The target was a signal transduction histidine kinase dimerisation/phosphoacceptor domain-containing protein from Chloroflexota.

Target sequence: MAEHHQAPDSHPWAELTAPQTLSLLLHELYAPVSALGDQVSRLTDETLDDGERTEIIGHMRARIDDLSRLVVLLKRYLDDYPMPD

Starting binder: MDEDEKIIAKYFGRPDEVMEIFEEVKEVLGVDADPEELFKRMLDEENFERIKKYFEENGDDKKMNIVYIIALLYLLSQLESLVFISKKLLKKN

The predicted pose of the binder on its target:
Amino acid sequence: MAEHHQAPDSHPWAELTAPQTLSLLLHELYAPVSALGDQVSRLTDETLDDGERTEIIGHMRARIDDLSRLVVLLKRYLDDYPMPD
Amino acid sequence: MDEDEKIIAKYFGRPDEVMEIFEEVKEVLGVDADPEELFKRMLDEENFERIKKYFEENGDDKKMNIVYIIALLYLLSQLESLVFISKKLLKKN
């Protein structure tokens, strides 16, 4: 068995139609985008100490990583999805 | 922008079909907007439901599927911009 995990990720969205993928994306995007907006708003608080600021930036980085993963998945979905003729 | 145009051409290959869809969407929404503004209006929840209902009533499932692909391409572009700008800001400071 070729254990290198050669399976091309099985694309977790590989069997989804375009409408299903759009619906999934809108649900998956809501939380990380909303969290980024909240964290940006918190960074404008002039009473933040250095520890609080560092924590907020760490949370923002994690959410950006979440979004980066979704970008990769969406690109692969669109690249693999043949337009029906 | 130029990159986005190449991606769109790659997936559609038939610009006249895309333009036909945009003209129908303009009539459904009652707006006269250029394609980029029309994209933003198409993604509004109430507008998208009206477009879906229009194509369901006319049996144009293929055109509605193309509308969904267009929406996904627009979201991809927006997400790439958001990630790029956000990473640049955090990396800088």

All structures and binding outcomes here were predicted by computation rather than measured.

## Mutant 1: E80I

The E80I mutant, set against the starting design, was predicted to be a far weaker binder. Glu80, in the binder's fifth and last helix, had formed a salt bridge with target Lys75. Isoleucine cannot pair with that charge, which may explain why the mutant could not be placed reliably on the target.

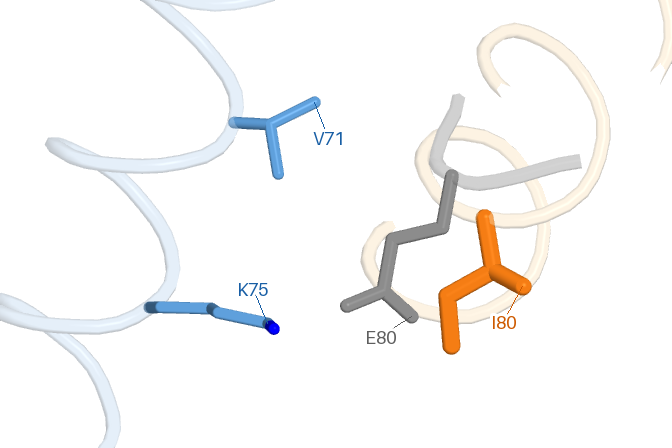
E80I overlaid on the earlier pose near target Val71 and Lys75, with the old side chain gray, the new one orange and target residues blue. Throughout, dashed lines are the polar contacts of just the one model drawn; the text counts only contacts that most of the models share.

## Mutant 2: L82R

The L82R mutant's predicted affinity fell sharply. Binder Leu82, also in helix 5, had rested against target Leu67, whereas the arginine version found no convincing binding mode. A long, charged side chain probably suited this nonpolar surface poorly.

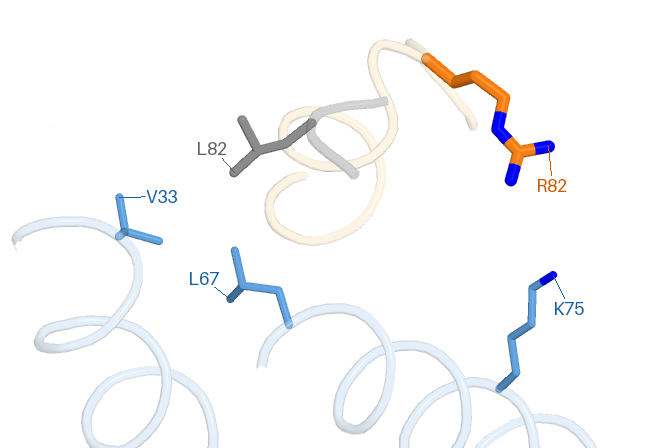
L82R overlaid on the earlier pose, with target Val33, Leu67 and Lys75.

## Mutant 3: L72H

The binder bearing L72H underperformed the current lead, still the starting design, in the prediction. Leu72 of helix 5 had nestled among target Ala18, Thr21, Leu22, Leu74, Tyr77 and Leu78. Histidine kept these neighbours and hydrogen-bonded to Thr21 and the Leu22 backbone. Those bonds apparently did not repay the cost of burying a polar ring in a mostly hydrophobic pocket.

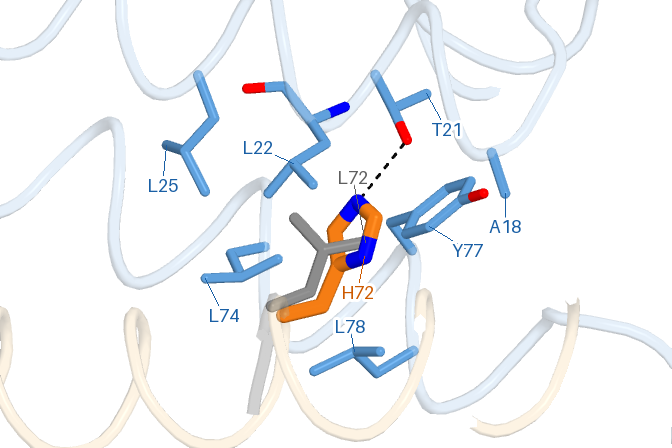
L72H among target Ala18, Thr21, Leu22, Leu74, Tyr77 and Leu78.

## Mutant 4: Y68R

Compared with the current lead, the binder carrying Y68R showed a large loss of computed affinity. Tyr68 of helix 5 had covered target Ala18, Pro19 and Leu22. With arginine the pose became uncertain, suggesting that a flexible, charged chain could not replace the ring on this small nonpolar patch.

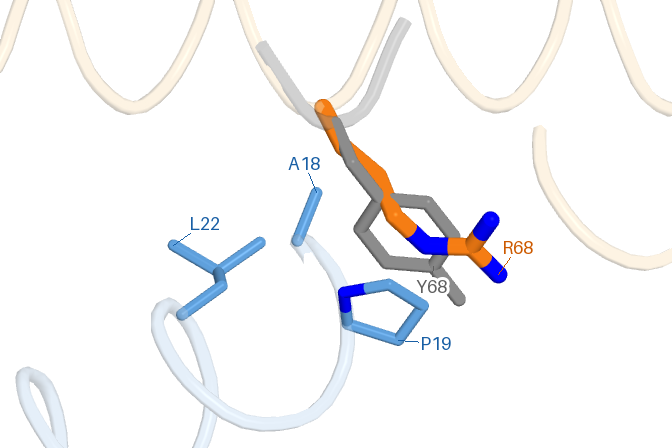
Y68R beside target Ala18, Pro19 and Leu22.

## Mutant 5: F48I, L79F, L90Y

The F48I, L79F and L90Y mutant was predicted to bind much more weakly than the current lead. Binder Phe48, in helix 4, had touched target Leu22. In helix 5, Leu79 had met target Leu29, and Leu90 had lain against target Ile57, Met60, Arg61 and Ile64. No dependable complex emerged. Reshaping these hydrophobic contacts may have spoiled the fit, but no single edit could be blamed.

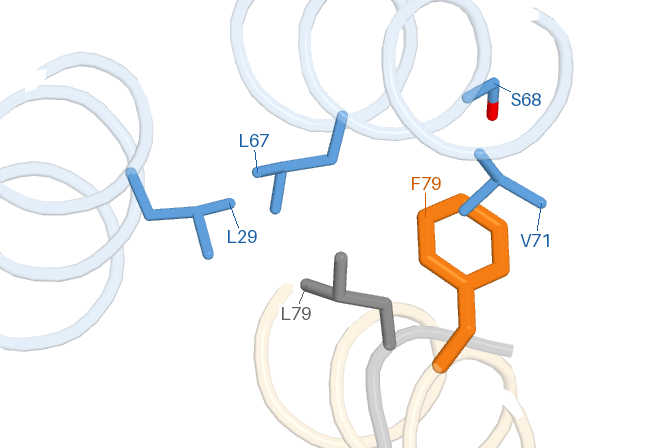
L79F overlaid on the earlier pose, with target Leu29, Leu67, Ser68 and Val71.

## Mutant 6: M64F

The M64F mutant's predicted affinity rose greatly. Neither methionine nor phenylalanine at this helix 5 position made lasting contact with the target. Elsewhere, binder Phe39 gained target Leu22 as binder Phe48 lost it, and binder Leu43 reached target Pro19 and Ser23. The effect was presumably indirect, perhaps through the ring altering how the binder's helices packed. M64F was carried forward.

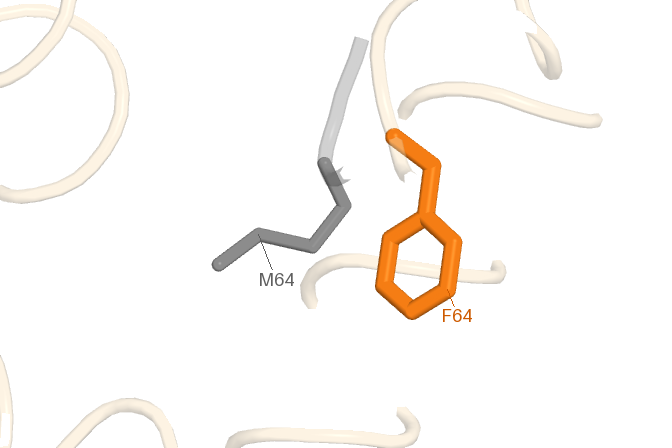
M64F, with no target residue close enough to be drawn.

## Mutant 7: I69H

The binder bearing I69H was predicted to outperform the current lead. Ile69 of helix 5 had touched target Ala18, Leu78 and Tyr81. Histidine kept Leu78 and traded the others for Pro82 and Met83 in the target's C-terminal loop, where exposed backbone may suit a polar ring. Binder Phe12 also reached Met83, Phe64 met target Pro19, and Phe48 regained target Leu22, while the recent Phe39 and Leu43 contacts disappeared. I69H joined M64F in the lead.

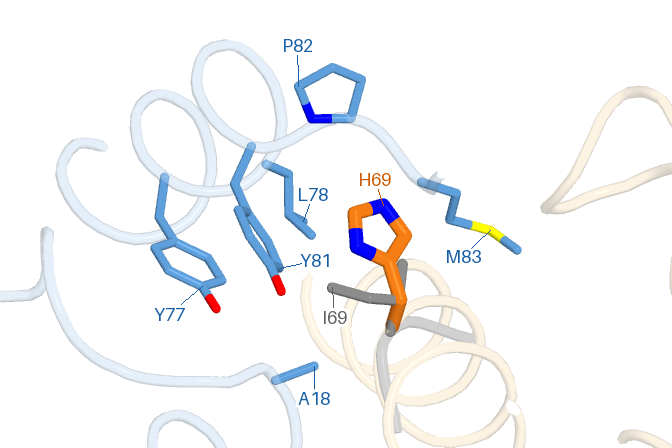
I69H with target Ala18, Leu78, Tyr81, Pro82 and Met83.

## Mutant 8: K92L

Relative to the current lead, the binder carrying K92L showed a loss of predicted affinity. Position 92, at the end of helix 5, had no stable target contact with either side chain. Distant contacts shifted, including the loss of binder Tyr68 against target Pro19, but they did not clearly explain the result.

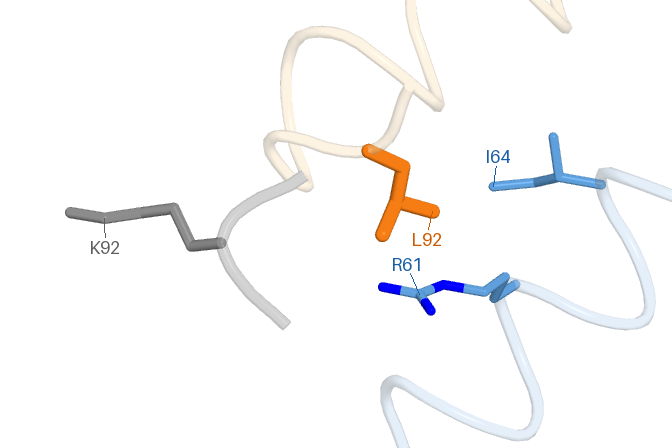
K92L near target Arg61 and Ile64, with the old binder overlaid on the new pose.

## Mutant 9: L43A, Y68F, V83I

The L43A, Y68F and V83I mutant, set against the current lead, was a weaker binder in the model. In binder helix 3, Ala43 kept leucine's contact with target Leu22 and added Leu26. Phe68 retained target Ala18 but exchanged Pro19 and Leu22 for Thr21 and Tyr77. In helix 5, Ile83 kept valine's contact with target Leu67 but lost Ser68. The edits' separate effects could not be told apart here.

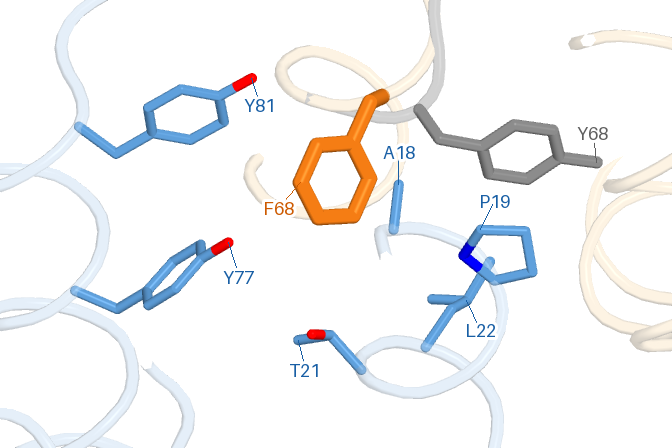
Y68F with target Ala18, Pro19, Thr21, Leu22, Tyr77 and Tyr81.

## Mutant 10: Y68F

With Y68F alone, predicted affinity dropped steeply. The ring again left target Pro19 and Leu22 for Thr21 and Tyr77, and binder Asn65 lost its hydrogen bond to the backbone of target Ala18. Tyrosine's hydroxyl had shown no hydrogen bond to the target, so its role may have been to keep the ring oriented over Pro19.

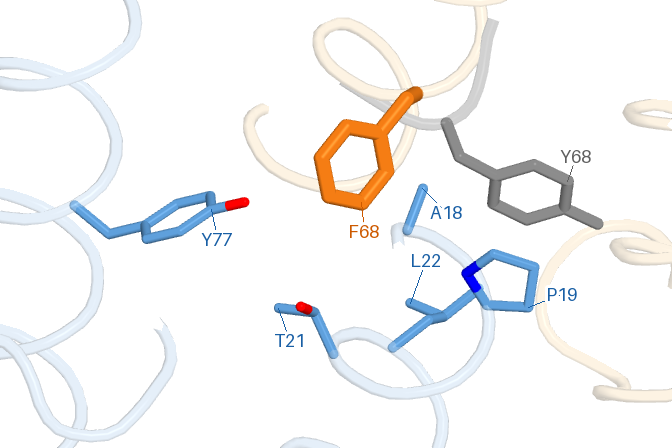
Y68F with target Ala18, Pro19, Thr21, Leu22 and Tyr77.

## Mutant 11: Y11F, Y68F, V83I

The binder bearing Y11F, Y68F and V83I fell far short of the current lead in the prediction. Position 11, in helix 1, had no persistent target contact before or after. Ile83 again touched only target Leu67. Phe68 held on to target Leu22 this time, but still gave up Pro19 for Thr21 and Tyr77. Given its effect alone, Y68F was the likeliest cause.

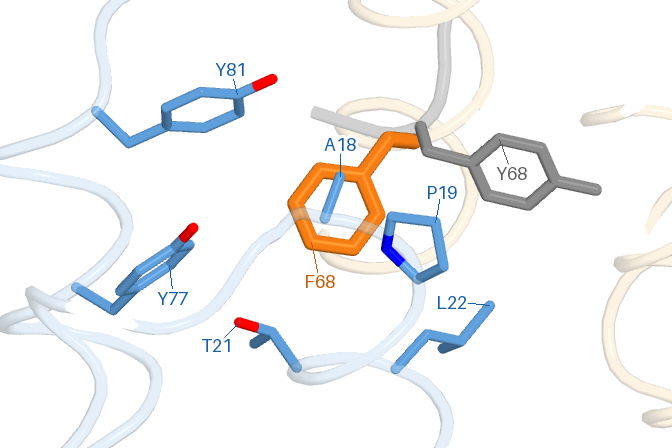
Y68F amid target Ala18, Pro19, Thr21, Leu22, Tyr77 and Tyr81.

## Mutant 12: F48I, L75M, E80P

Compared with the current lead, the binder carrying F48I, L75M and E80P showed a large loss of modelled affinity. Binder Phe48 had covered target Pro19 and Leu22. In helix 5, Leu75 had only grazed target Leu22, Leu25 and Leu29, and Glu80 had brushed target Val71 and Lys75. The mutant had no trustworthy pose. Proline may have disrupted the main binding helix, although the other edits could have contributed.

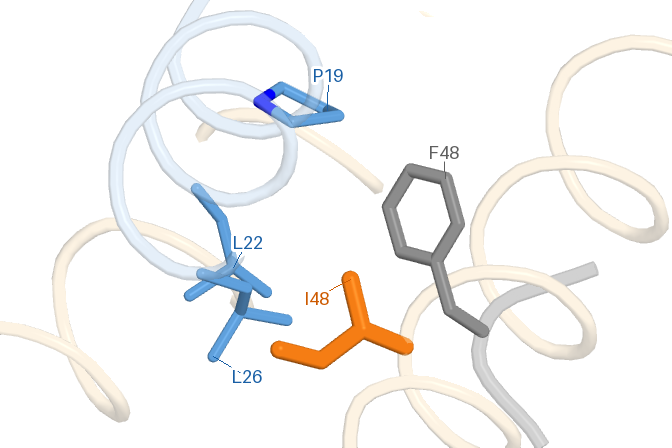
F48I overlaid on the earlier pose, with target Pro19, Leu22 and Leu26.

## Mutant 13: L75I

The L75I mutant was predicted to be a weaker binder than the current lead. Isoleucine settled against target Leu25, which leucine had touched only lightly, but binder Phe12 lost target Met83 and binder Phe64 lost target Pro19. A side chain branched close to the backbone may have fitted the helix less well and nudged the pose.

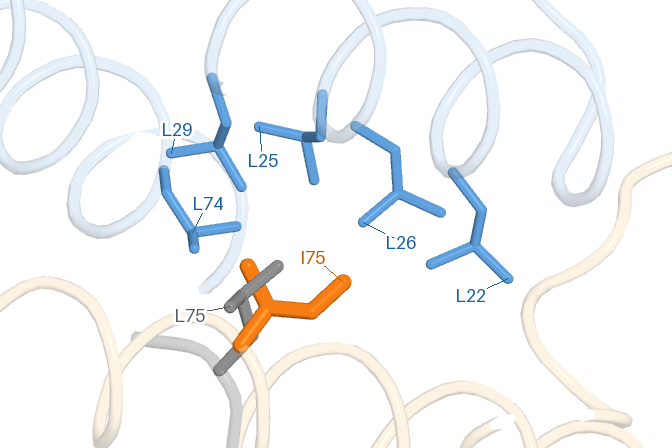
L75I with target Leu22, Leu25, Leu26, Leu29 and Leu74.

## Mutant 14: F12G, L73F, V83I

The F12G, L73F and V83I mutant's predicted affinity increased. Gly12, in a binder loop, gave up the contact with target Met83. Phe73 in helix 5 lay against target Leu78, as leucine had. Ile83 kept target Leu67 and Ser68 and added Val71, plausibly filling more of that surface. Binder His69 left Leu78, reached target Ala18 and hydrogen-bonded to the backbone of target Tyr81 and Met83. No edit could be credited alone, and all three entered the lead.

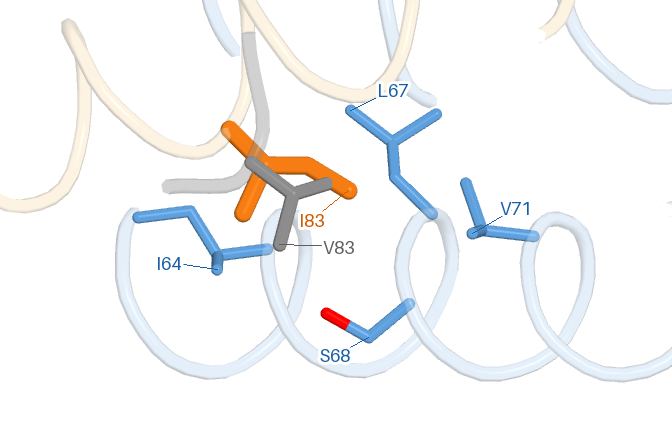
V83I with target Ile64, Leu67, Ser68 and Val71.

## Mutant 15: R14Y, L72M, L75S

The binder bearing R14Y, L72M and L75S was predicted to perform far below the current lead. Arg14, in a binder loop, had only skimmed target Pro84 and Asp85. Binder Leu72 had filled the pocket around target Leu22 and Leu74, and Leu75 now rested on target Leu25 and Leu29. The complex could not be modelled with confidence. A more flexible methionine and a small, polar serine may together have loosened this hydrophobic centre.

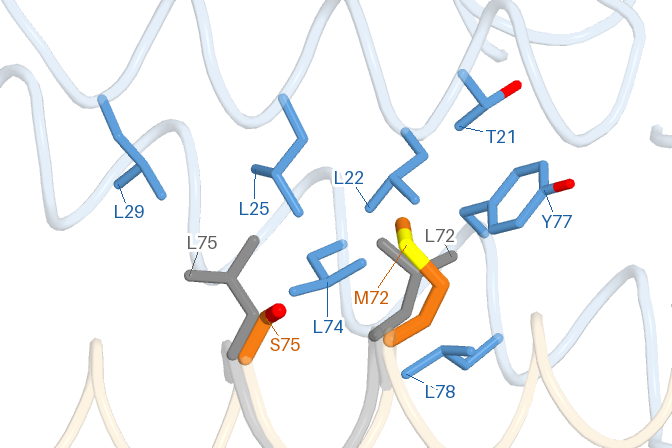
L72M and L75S with target Thr21, Leu22, Leu25, Leu29, Leu74, Tyr77 and Leu78.

## Mutant 16: Y68F

Against the updated lead, the binder carrying Y68F showed a loss of predicted affinity. Phe68 once more swapped target Pro19 and Leu22 for Thr21 and Tyr77, and binder His69 lost its hydrogen bond to the target Met83 backbone. A new bond from binder Lys62 to the target Asp85 backbone apparently did not compensate.

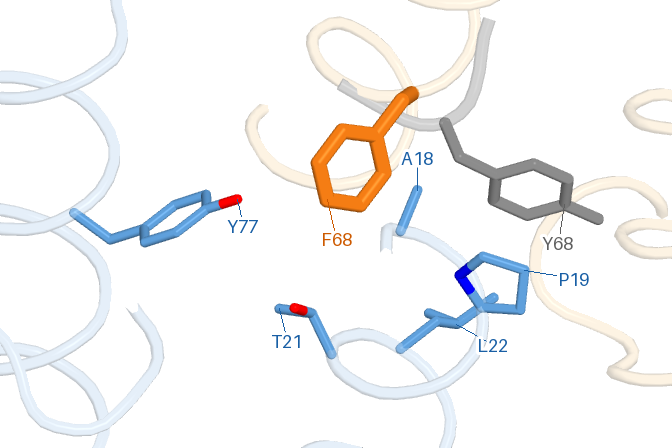
Y68F near target Ala18, Pro19, Thr21, Leu22 and Tyr77.

## Mutant 17: L72V, L82A, I83V

The L72V, L82A and I83V mutant, set against the current lead, was predicted to bind far more weakly. Binder Leu72 had occupied its usual pocket, Leu82 now touched target Leu36, and Ile83 had spanned target Leu67, Ser68 and Val71. Each edit shortened a hydrophobic side chain, probably leaving gaps, and no reliable pose remained.

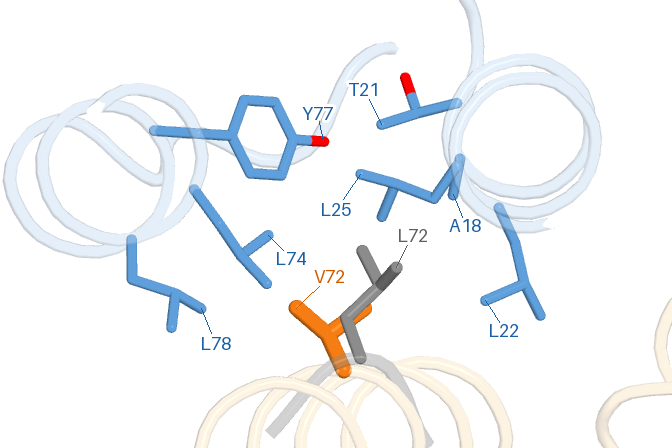
L72V with target Ala18, Thr21, Leu22, Leu74, Tyr77 and Leu78.

## The final design

Mutant 14 was the best overall. It carried F12G, M64F, I69H, L73F and V83I, had a confidently modelled interface, and was predicted to bind far better than the starting design.

Final binder: MDEDEKIIAKYGGRPDEVMEIFEEVKEVLGVDADPEELFKRMLDEENFERIKKYFEENGDDKKFNIVYHIALFYLLSQLESLIFISKKLLKKN

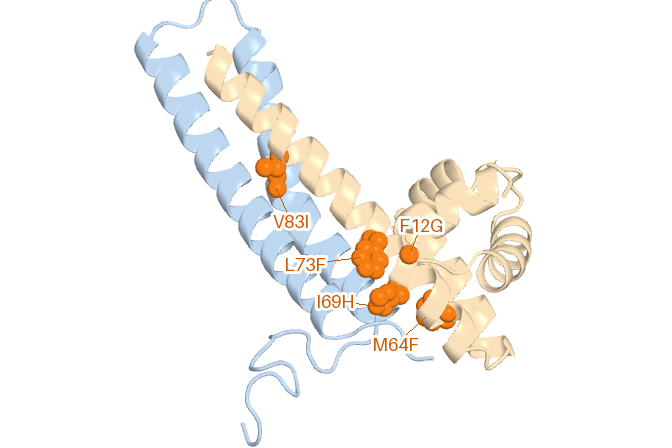
The final complex, with the target pale blue, the binder pale orange and side chains that differ from the start as orange spheres.

## What the target wants

The predictions favored a long, mostly hydrophobic helix laid along the target's helices. At one end, they preferred binder Tyr68 over target Ala18, Pro19 and Leu22, and Leu72 in the adjoining pocket, with Leu43, Phe48 and Phe64 nearby. Histidine was favored at binder position 69, where it could reach the backbone of the target's C-terminal loop.

Further along, the best model placed binder Phe73 on target Leu78, Leu76 on Leu74, Leu75 and Leu79 on Leu29, Leu82 on Leu36, Ile83 on Leu67 and Val71, and Leu90 on Ile57, Met60 and Ile64. Binder Glu80 supplied an acidic partner for target Lys75.

The predictions disfavored phenylalanine or arginine at binder position 68, histidine at 72, isoleucine at 75 or 80, arginine at 82 and leucine at 92. Combinations that shrank the hydrophobic face or put proline in the binding helix also fared poorly.